Target, a DNA-binding protein from Eubacteriales: MYNRLLNAMKEKNITITQIANLLGCRVATASDKINGVVDCGFYFDEATKIKNVFFPEYDIEYLFQREKRIA

Starting binder, a nanobody numbered sequentially along its chain: QVQLVESGGGVVQTGDSLMLSCTVSGHTLSDISVGWFRQTPRKQREFVAAILIRFGVTIYGNSVKGRFTVSRDNAKNMVYLRMNSLKPEDTAVYFCAVLLNLESSPYYPRYYDYWGQGTQVTVSS

Co-folded model of the target and the binder:
Amino acid sequence: MYNRLLNAMKEKNITITQIANLLGCRVATASDKINGVVDCGFYFDEATKIKNVFFPEYDIEYLFQREKRIA
Amino acid sequence: QVQLVESGGGVVQTGDSLMLSCTVSGHTLSDISVGWFRQTPRKQREFVAAILIRFGVTIYGNSVKGRFTVSRDNAKNMVYLRMNSLKPEDTAVYFCAVLLNLESSPYYPRYYDYWGQGTQVTVSS
Repeated sequence: MYNRLLNAMKEKNITITQIANLLGCRVATASDKINGVVDCGFYFDEATKIKNVFFPEYDIEYLFQREKRIA
Repeated sequence: QVQLVESGGGVVQTGDSLMLSCTVSGHTLSDISVGWFRQTPRKQREFVAAILIRFGVTIYGNSVKGRFTVSRDNAKNMVYLRMNSLKPEDTAVYFCAVLLNLESSPYYPRYYDYWGQGTQVTVSS
């Protein structure tokens, strides 16, 4: 789960749909990665694109720190 | 050929609001990003705000977040920067610029392809 990314998205009013559009993937794919439904997470080039284009003011290491999903 | 013209600059008082306009000629707004930068003498251009029109996303520099708002009018091919709660520190020449590569960071001036000539904003104490 990318809690720091989710918080940054809420602060800036950026939606999972907008993330999916930037990455060229399905909304469900982006949602599953962000919310920790799947283990694979974002590839480095995906994380870099998200940071550089939508969140240039954030550190990439901070933004993409992962936390275990709470069952 | 893309051309950019800023307008709406002037002299205002601390606490006032001002709206800058950027007219974009030679390109439609739908497939570009538009950034606003500002510059004082002897300093590099500082990122102010951007509108990433393809994605429906706006981005603000930390020093202006909560005070400035960027918007657009596609029919007029114009982008606006509304500046509220102006401070003397906001005094600068303001430039609009066009970013064609939508995967480039809007934060850095070197990625922008076309620039306006700038409009002066002066905020008195």

The target's site combines nonpolar Leu22, Val53 and Phe54 with polar Gln18, Asn21, Lys49 and Asn52, all in helices, plus Pro56 in a loop. The binder reaches it mainly through its CDR2 and CDR3 loops.

Every structure and binding outcome here is a computer prediction, not a measurement. Each round makes replacements in the parent, the best design so far, which stays unless a variant beats it.

## Round 1

Q: In the binder, Thr58 (CDR2) grazes target Lys12, and Tyr107 (CDR3) rests on target Pro56. Would ordering Thr58 to Gly with Tyr107 to Leu give me a better predicted binder?

A: No, a much worse one is predicted, with no reliable pose. Losing an aromatic ring against proline may matter, but either replacement could be responsible.

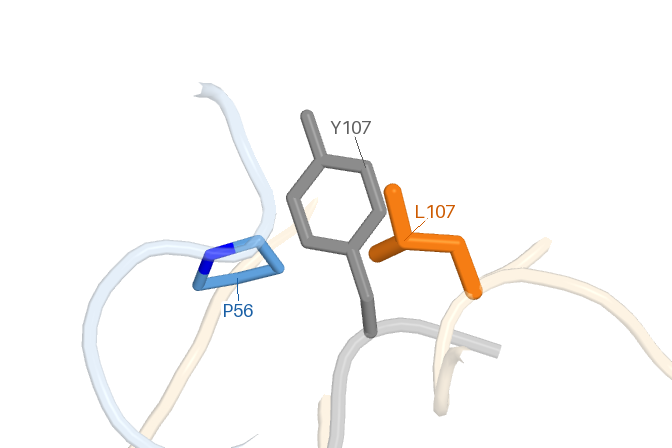
Tyr107 to Leu near target Pro56, with the old side chain gray, the new one orange and target residues blue. Dashes in these pictures mark polar contacts in a single prediction; a bond that most other predictions lack is treated as absent in the text.

## Round 2

Q: Binder Phe55 (CDR2) lies against target Asn21, Leu22 and Phe54, its backbone hydrogen-bonding to Gln18. True or false: the Phe55 to Leu variant is predicted to bind less tightly than the parent.

A: True, it is predicted to bind far less tightly, and its placement is uncertain. Leucine is hydrophobic too, but probably covers this patch less well than a flat ring.

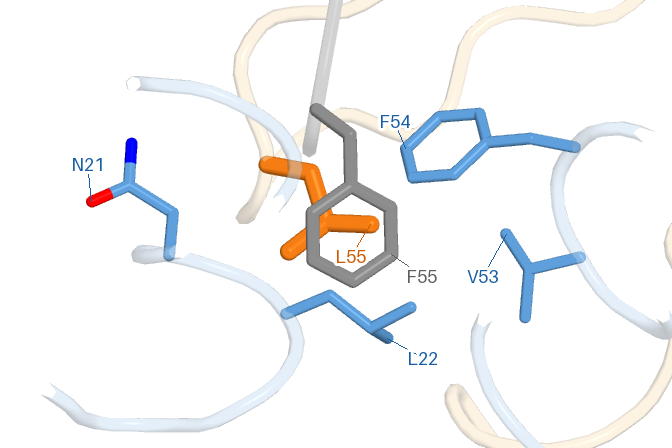
Phe55 to Leu, with target Asn21, Leu22, Val53 and Phe54.

## Round 3

Q: Binder Glu103 (CDR3) lies along target Lys49 and forms a salt bridge with it. Is weaker binding expected from Glu103 to Asp together with Phe55 to Leu?

A: Yes, much weaker binding is predicted, without a dependable pose. Leu55 alone does similar damage, so this says little about Asp103.

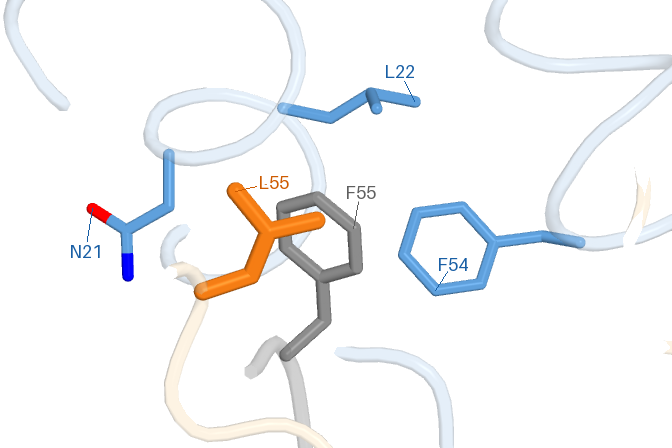
Phe55 to Leu, with target Asn21, Leu22 and Phe54.

## Round 4

Q: The backbone of binder Gly56 (CDR2) hydrogen-bonds to target Gln18. What consequence does Gly56 to Ser have when paired with Glu103 to Pro, at the salt bridge?

A: Predicted binding becomes weaker, and no clear pose emerges. Proline cannot pair with target Lys49, and serine may restrict a turn that suits glycine; their effects cannot be separated.

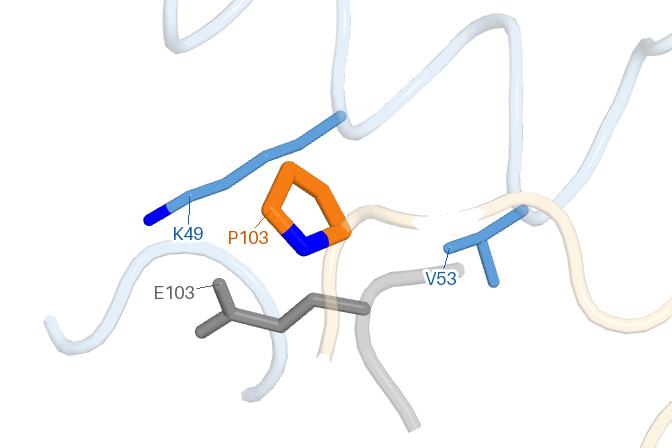
Glu103 to Pro, with target Lys49 and Val53.

## Round 5

Q: Would ordering Phe55 to Tyr, adding a hydroxyl to the ring beside target Asn21, Leu22 and Phe54, give me a better predicted binder?

A: Yes, a better binder is predicted, and it becomes the parent. Tyr55 keeps target Asn21 and Leu22 and now touches and hydrogen-bonds to Lys49, the likely benefit of its hydroxyl.

The pose also shifts. Binder Thr58 gains a backbone hydrogen bond to target Gln18, binder Ser105 gains one to target Asn52, and framework Lys65 meets target Asn13. Binder Leu52 and Val57 lose some nonpolar contact.

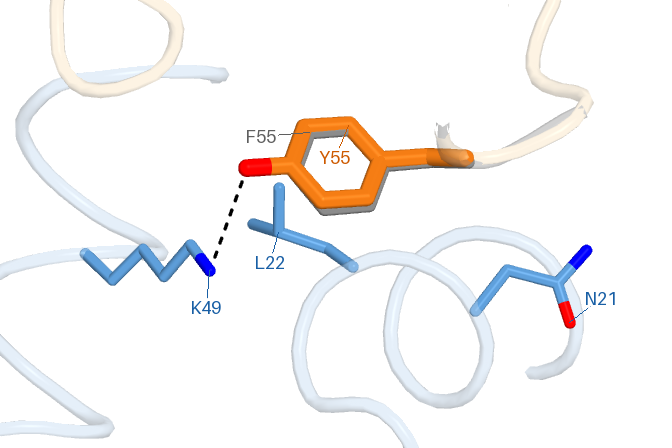
Phe55 to Tyr, with target Asn21, Leu22 and Lys49 and the old binder overlaid on the new pose.

## Round 6

Q: Binder Ser105 (CDR3) hydrogen-bonds to the backbone of target Asn52 and Val53, while Tyr107 now covers target Lys12, Phe54 and Pro56. True or false: Ser105 to Leu with Tyr107 to Glu is expected to bind less tightly.

A: True, far less tightly in the prediction, which finds no trustworthy pose. Losing a small hydroxyl side chain could hurt, as could putting charge on a largely nonpolar surface.

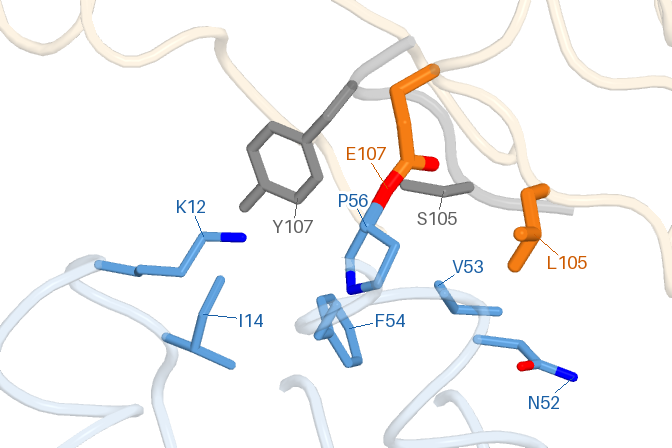
Ser105 to Leu and Tyr107 to Glu, with target Lys12, Ile14, Asn52, Val53, Phe54 and Pro56.

## Round 7

Q: Binder Tyr55 spans target Asn21, Leu22 and Lys49, while Ser104 (CDR3) only brushes target Asn52 and Val53. Is weaker binding predicted for Tyr55 to Trp with Ser104 to Val?

A: Yes, far weaker binding is expected. Trp55 keeps target Asn21 and Leu22 but loses Lys49, plausibly for want of the hydroxyl. Val104 just grazes target Asn52, yet may share the blame.

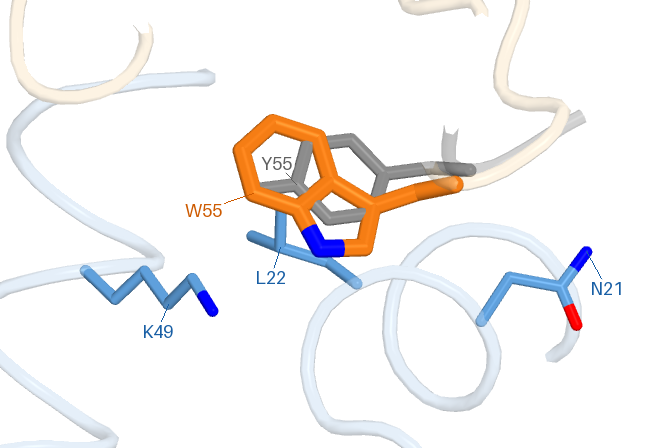
Tyr55 to Trp, with target Asn21, Leu22 and Lys49.

## Round 8

Q: What consequence does Ser104 to Thr alone have, at that lightly touching position?

A: Computed binding becomes weaker. Thr104 brushes the same target residues, so contacts do not explain it. Threonine and valine both branch close to the backbone, which this loop position may tolerate poorly.

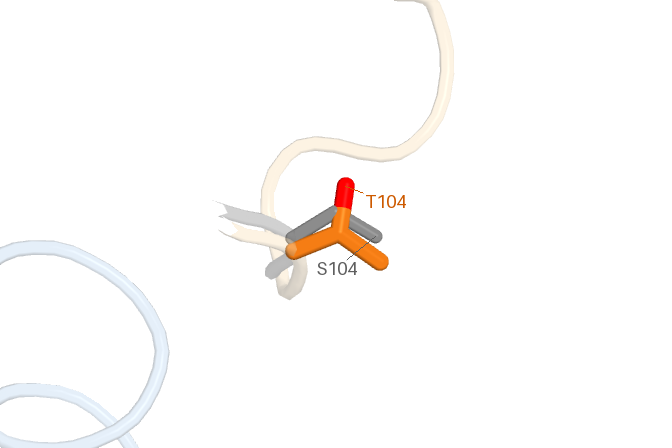
Ser104 to Thr, with no target residue near enough to draw.

## Round 9

Q: Would ordering Glu103 to Arg, replacing the salt-bridge partner of target Lys49, give me a better predicted binder?

A: No, a far worse one is predicted. Arg103 makes a backbone hydrogen bond to target Asn52 but brings positive charge close to Lys49. Binder Tyr55 loses that lysine, and Ser105 loses its bond to target Asn52. Repulsion probably unsettles the whole cluster.

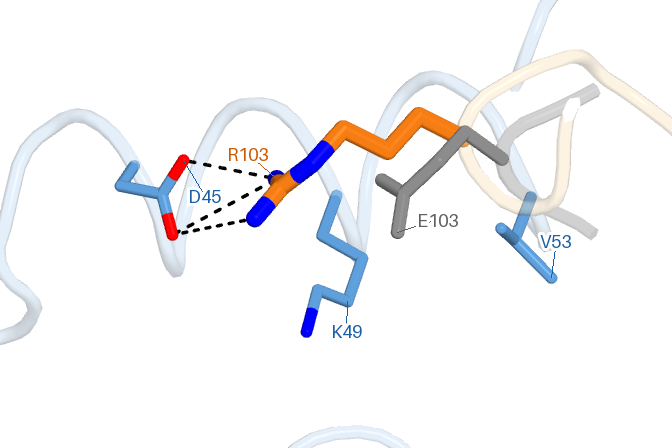
Glu103 to Arg, with target Asp45, Lys49 and Val53.

## Round 10

Q: Binder Val57 (CDR2) touches target Gln18 and Phe54, and Glu103 pairs with target Lys49. True or false: Val57 to Ile with Glu103 to Asp is predicted to bind less tightly.

A: False; it is predicted to bind more tightly, and both replacements carry forward. Ile57 additionally reaches target Asn21 and Leu22, while the shorter Asp103 preserves the salt bridge. Fuller packing is a plausible reason, though neither replacement is tested alone.

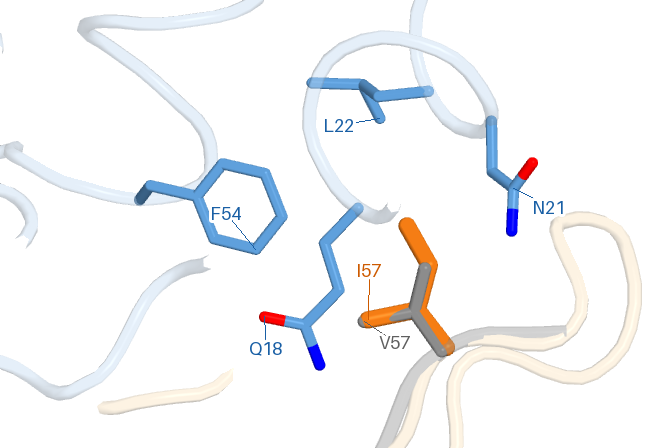
Val57 to Ile, with target Gln18, Asn21, Leu22 and Phe54.

## Round 11

Q: In the binder's CDR3, Leu102 skims target Val53 and Pro106 sits against it. Is weaker binding expected from Leu102 to Ala with Pro106 to Gly?

A: Yes, weaker binding is predicted. Both new residues hardly reach target Val53. Binder Ile59 gains contact with target Phe54, but Ser105 loses its bond to target Val53, and Tyr55 its packing against target Lys49. A smaller, floppier loop may hold on less well.

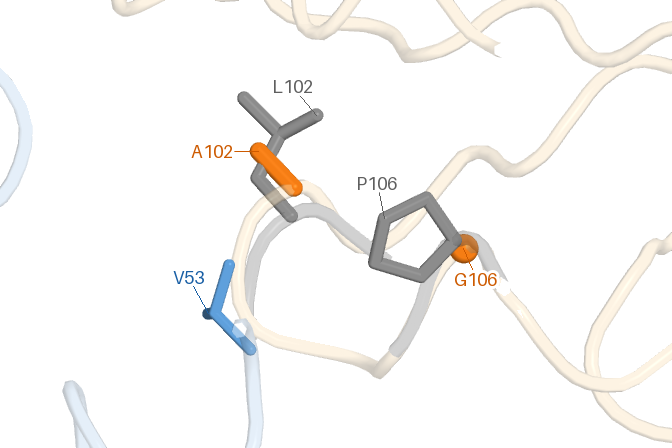
Pro106 to Gly and Leu102 to Ala, with target Val53.

## Round 12

Q: Binder Ile57 nestles among target Gln18, Asn21, Leu22 and Phe54, and Thr58 bonds through its backbone to target Gln18. What consequence does Ile57 to Asp with Thr58 to Glu have?

A: Modelled binding becomes much weaker, with no settled pose. Burying an acid against leucine and phenylalanine is probably costly, though Glu58 may contribute.

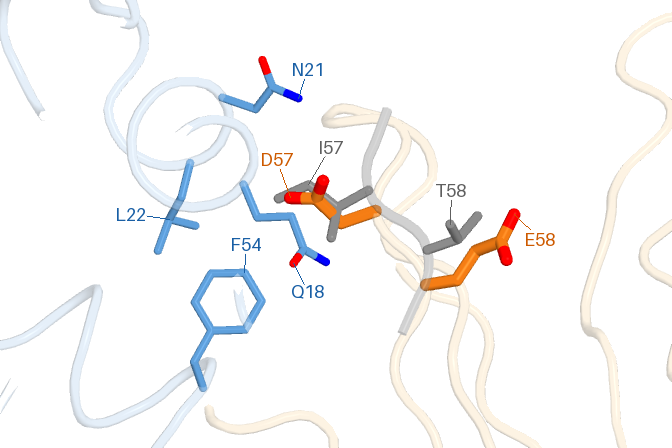
Ile57 to Asp and Thr58 to Glu, with target Gln18, Asn21, Leu22 and Phe54.

## Round 13

Q: Binder Leu52 (CDR2) now only grazes target Val53, while Ile57 occupies the patch by target Leu22 and Phe54. Would ordering Leu52 to Phe with Ile57 to Tyr give me a better predicted binder?

A: No, a much worse one is predicted, and it cannot be placed with confidence. One or both rings may crowd the interface.

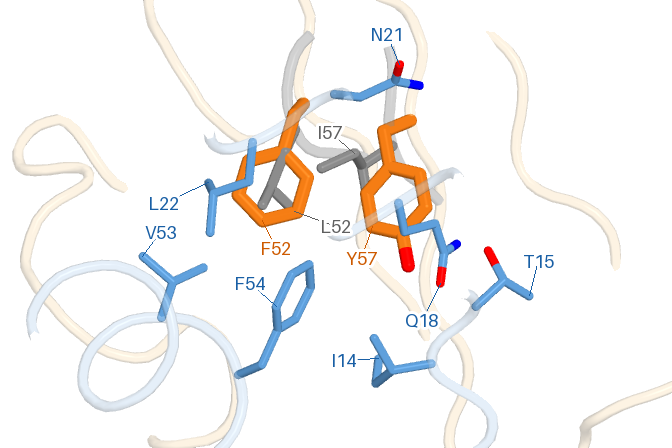
Ile57 to Tyr and Leu52 to Phe overlaid on the parent's pose, with target residues including Gln18, Leu22, Val53 and Phe54.

## Round 14

Q: Binder Arg54 (CDR2) makes no lasting target contact, and Pro106 rests on target Val53. True or false: Arg54 to Lys with Pro106 to Val is expected to bind less tightly.

A: True, a large loss is predicted. Lys54 also stays clear, and Val106 scarcely touches target Val53. As with Gly106, binder Ile59 gains target Phe54 while Ser105 loses its bond to target Val53. The repetition suggests that proline shapes the loop, though neither round isolates it.

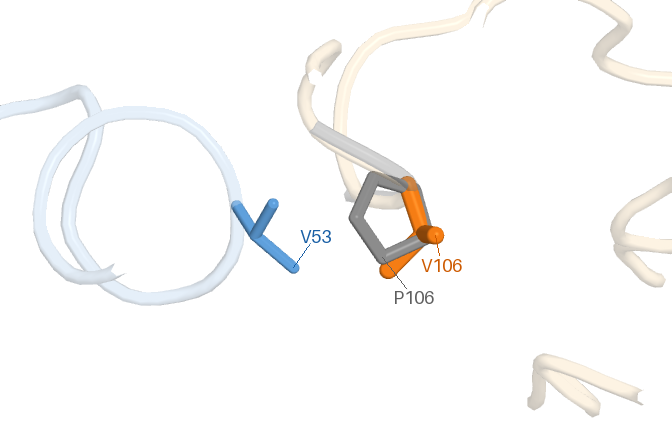
Pro106 to Val, with target Val53.

## Round 15

Q: Binder Ser33 (CDR1) has no consistent target contact, while Ser105 bonds to the backbone of target Val53 and touches Pro56. Is weaker binding expected from Ser33 to Thr with Ser105 to Thr?

A: No, better binding is predicted, and both replacements enter the parent. Thr105 keeps those contacts, adds packing on target Val53 and restores the backbone bond to Asn52, although binder Tyr55 stops packing against target Lys49. An extra methyl with the hydroxyl retained may explain the gain. Thr33 stays off the target, but could act indirectly.

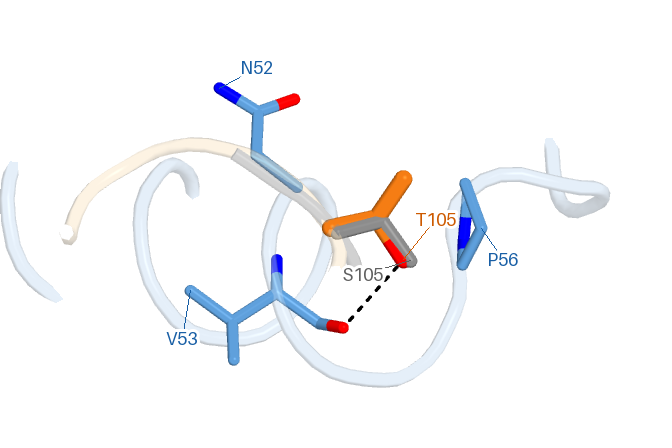
Ser105 to Thr, with target Asn52, Val53 and Pro56.

## Round 16

Q: Binder Tyr108 (CDR3) leans on target Pro56. What consequence does Tyr108 to Lys have?

A: Predicted binding becomes weaker. Lys108 still touches that proline, but a flexible, charged chain probably covers it less well than an aromatic face.

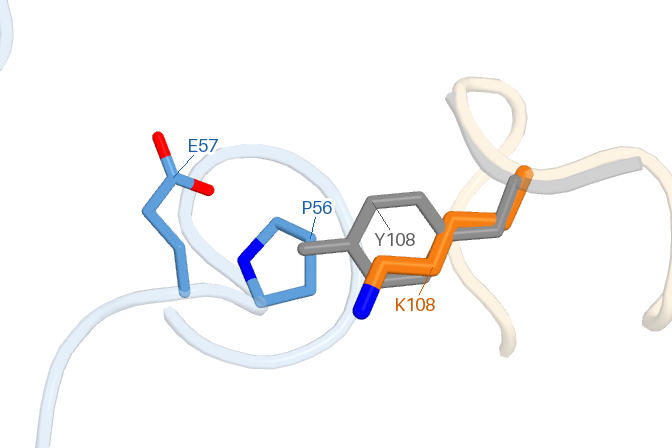
Tyr108 to Lys, with target Pro56 and Glu57.

## Round 17

Q: Binder Thr105 bonds to the backbone of target Asn52 and Val53 and touches Val53 and Pro56. Would ordering Thr105 to Trp give me a better predicted binder?

A: No, a far worse one is predicted, lacking any convincing pose. Tryptophan has no hydroxyl and is probably too bulky this close to the target's backbone.

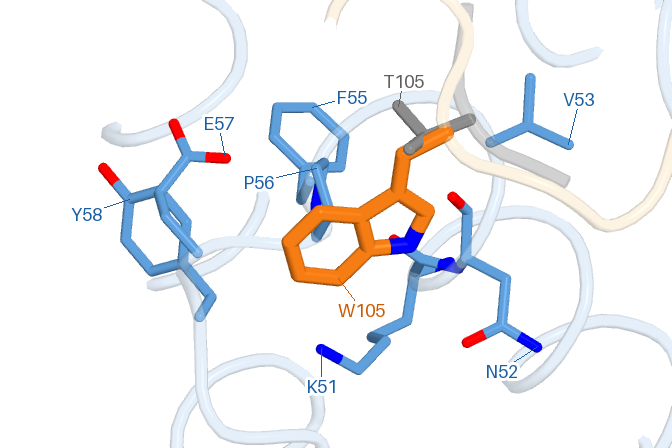
Thr105 to Trp overlaid on the parent's pose, with target residues including Asn52, Val53 and Pro56.

## What the target wants

The best design comes from round 15 and carries Thr33, Tyr55, Ile57, Asp103 and Thr105. It is predicted to bind far better than the start, with a confidently modelled interface.

Final binder: QVQLVESGGGVVQTGDSLMLSCTVSGHTLSDITVGWFRQTPRKQREFVAAILIRYGITIYGNSVKGRFTVSRDNAKNMVYLRMNSLKPEDTAVYFCAVLLNLDSTPYYPRYYDYWGQGTQVTVSS

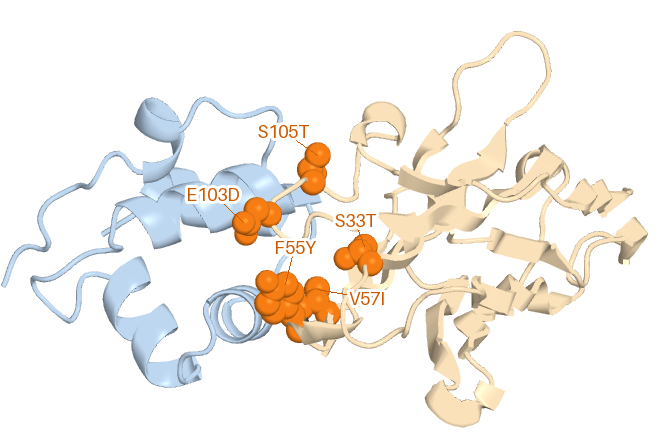
The final complex, with the target pale blue, the binder pale orange and side chains that differ from the start as orange spheres.

In CDR2, the predictions favor tyrosine at 55, whose ring covers target Asn21 and Leu22 while it hydrogen-bonds to Lys49. They favor a medium-sized aliphatic residue at 57 against target Leu22 and Phe54, with the backbone of binder Thr58 holding target Gln18.

In CDR3, they favor an acid at 103 facing target Lys49, serine at 104, and a small hydroxyl-bearing residue at 105 against the backbone of target Asn52 and Val53. Binder Pro106 covers target Val53, and Tyr107 and Tyr108 lie on target Pro56.

The predictions disfavor positive charge beside target Lys49, bulk at binder 105, and trading the ring at 55 or 108 for a nonaromatic chain. On the less certain evidence of paired replacements, they also discourage charge or a large ring at binder 57, and giving up Pro106 or Tyr107.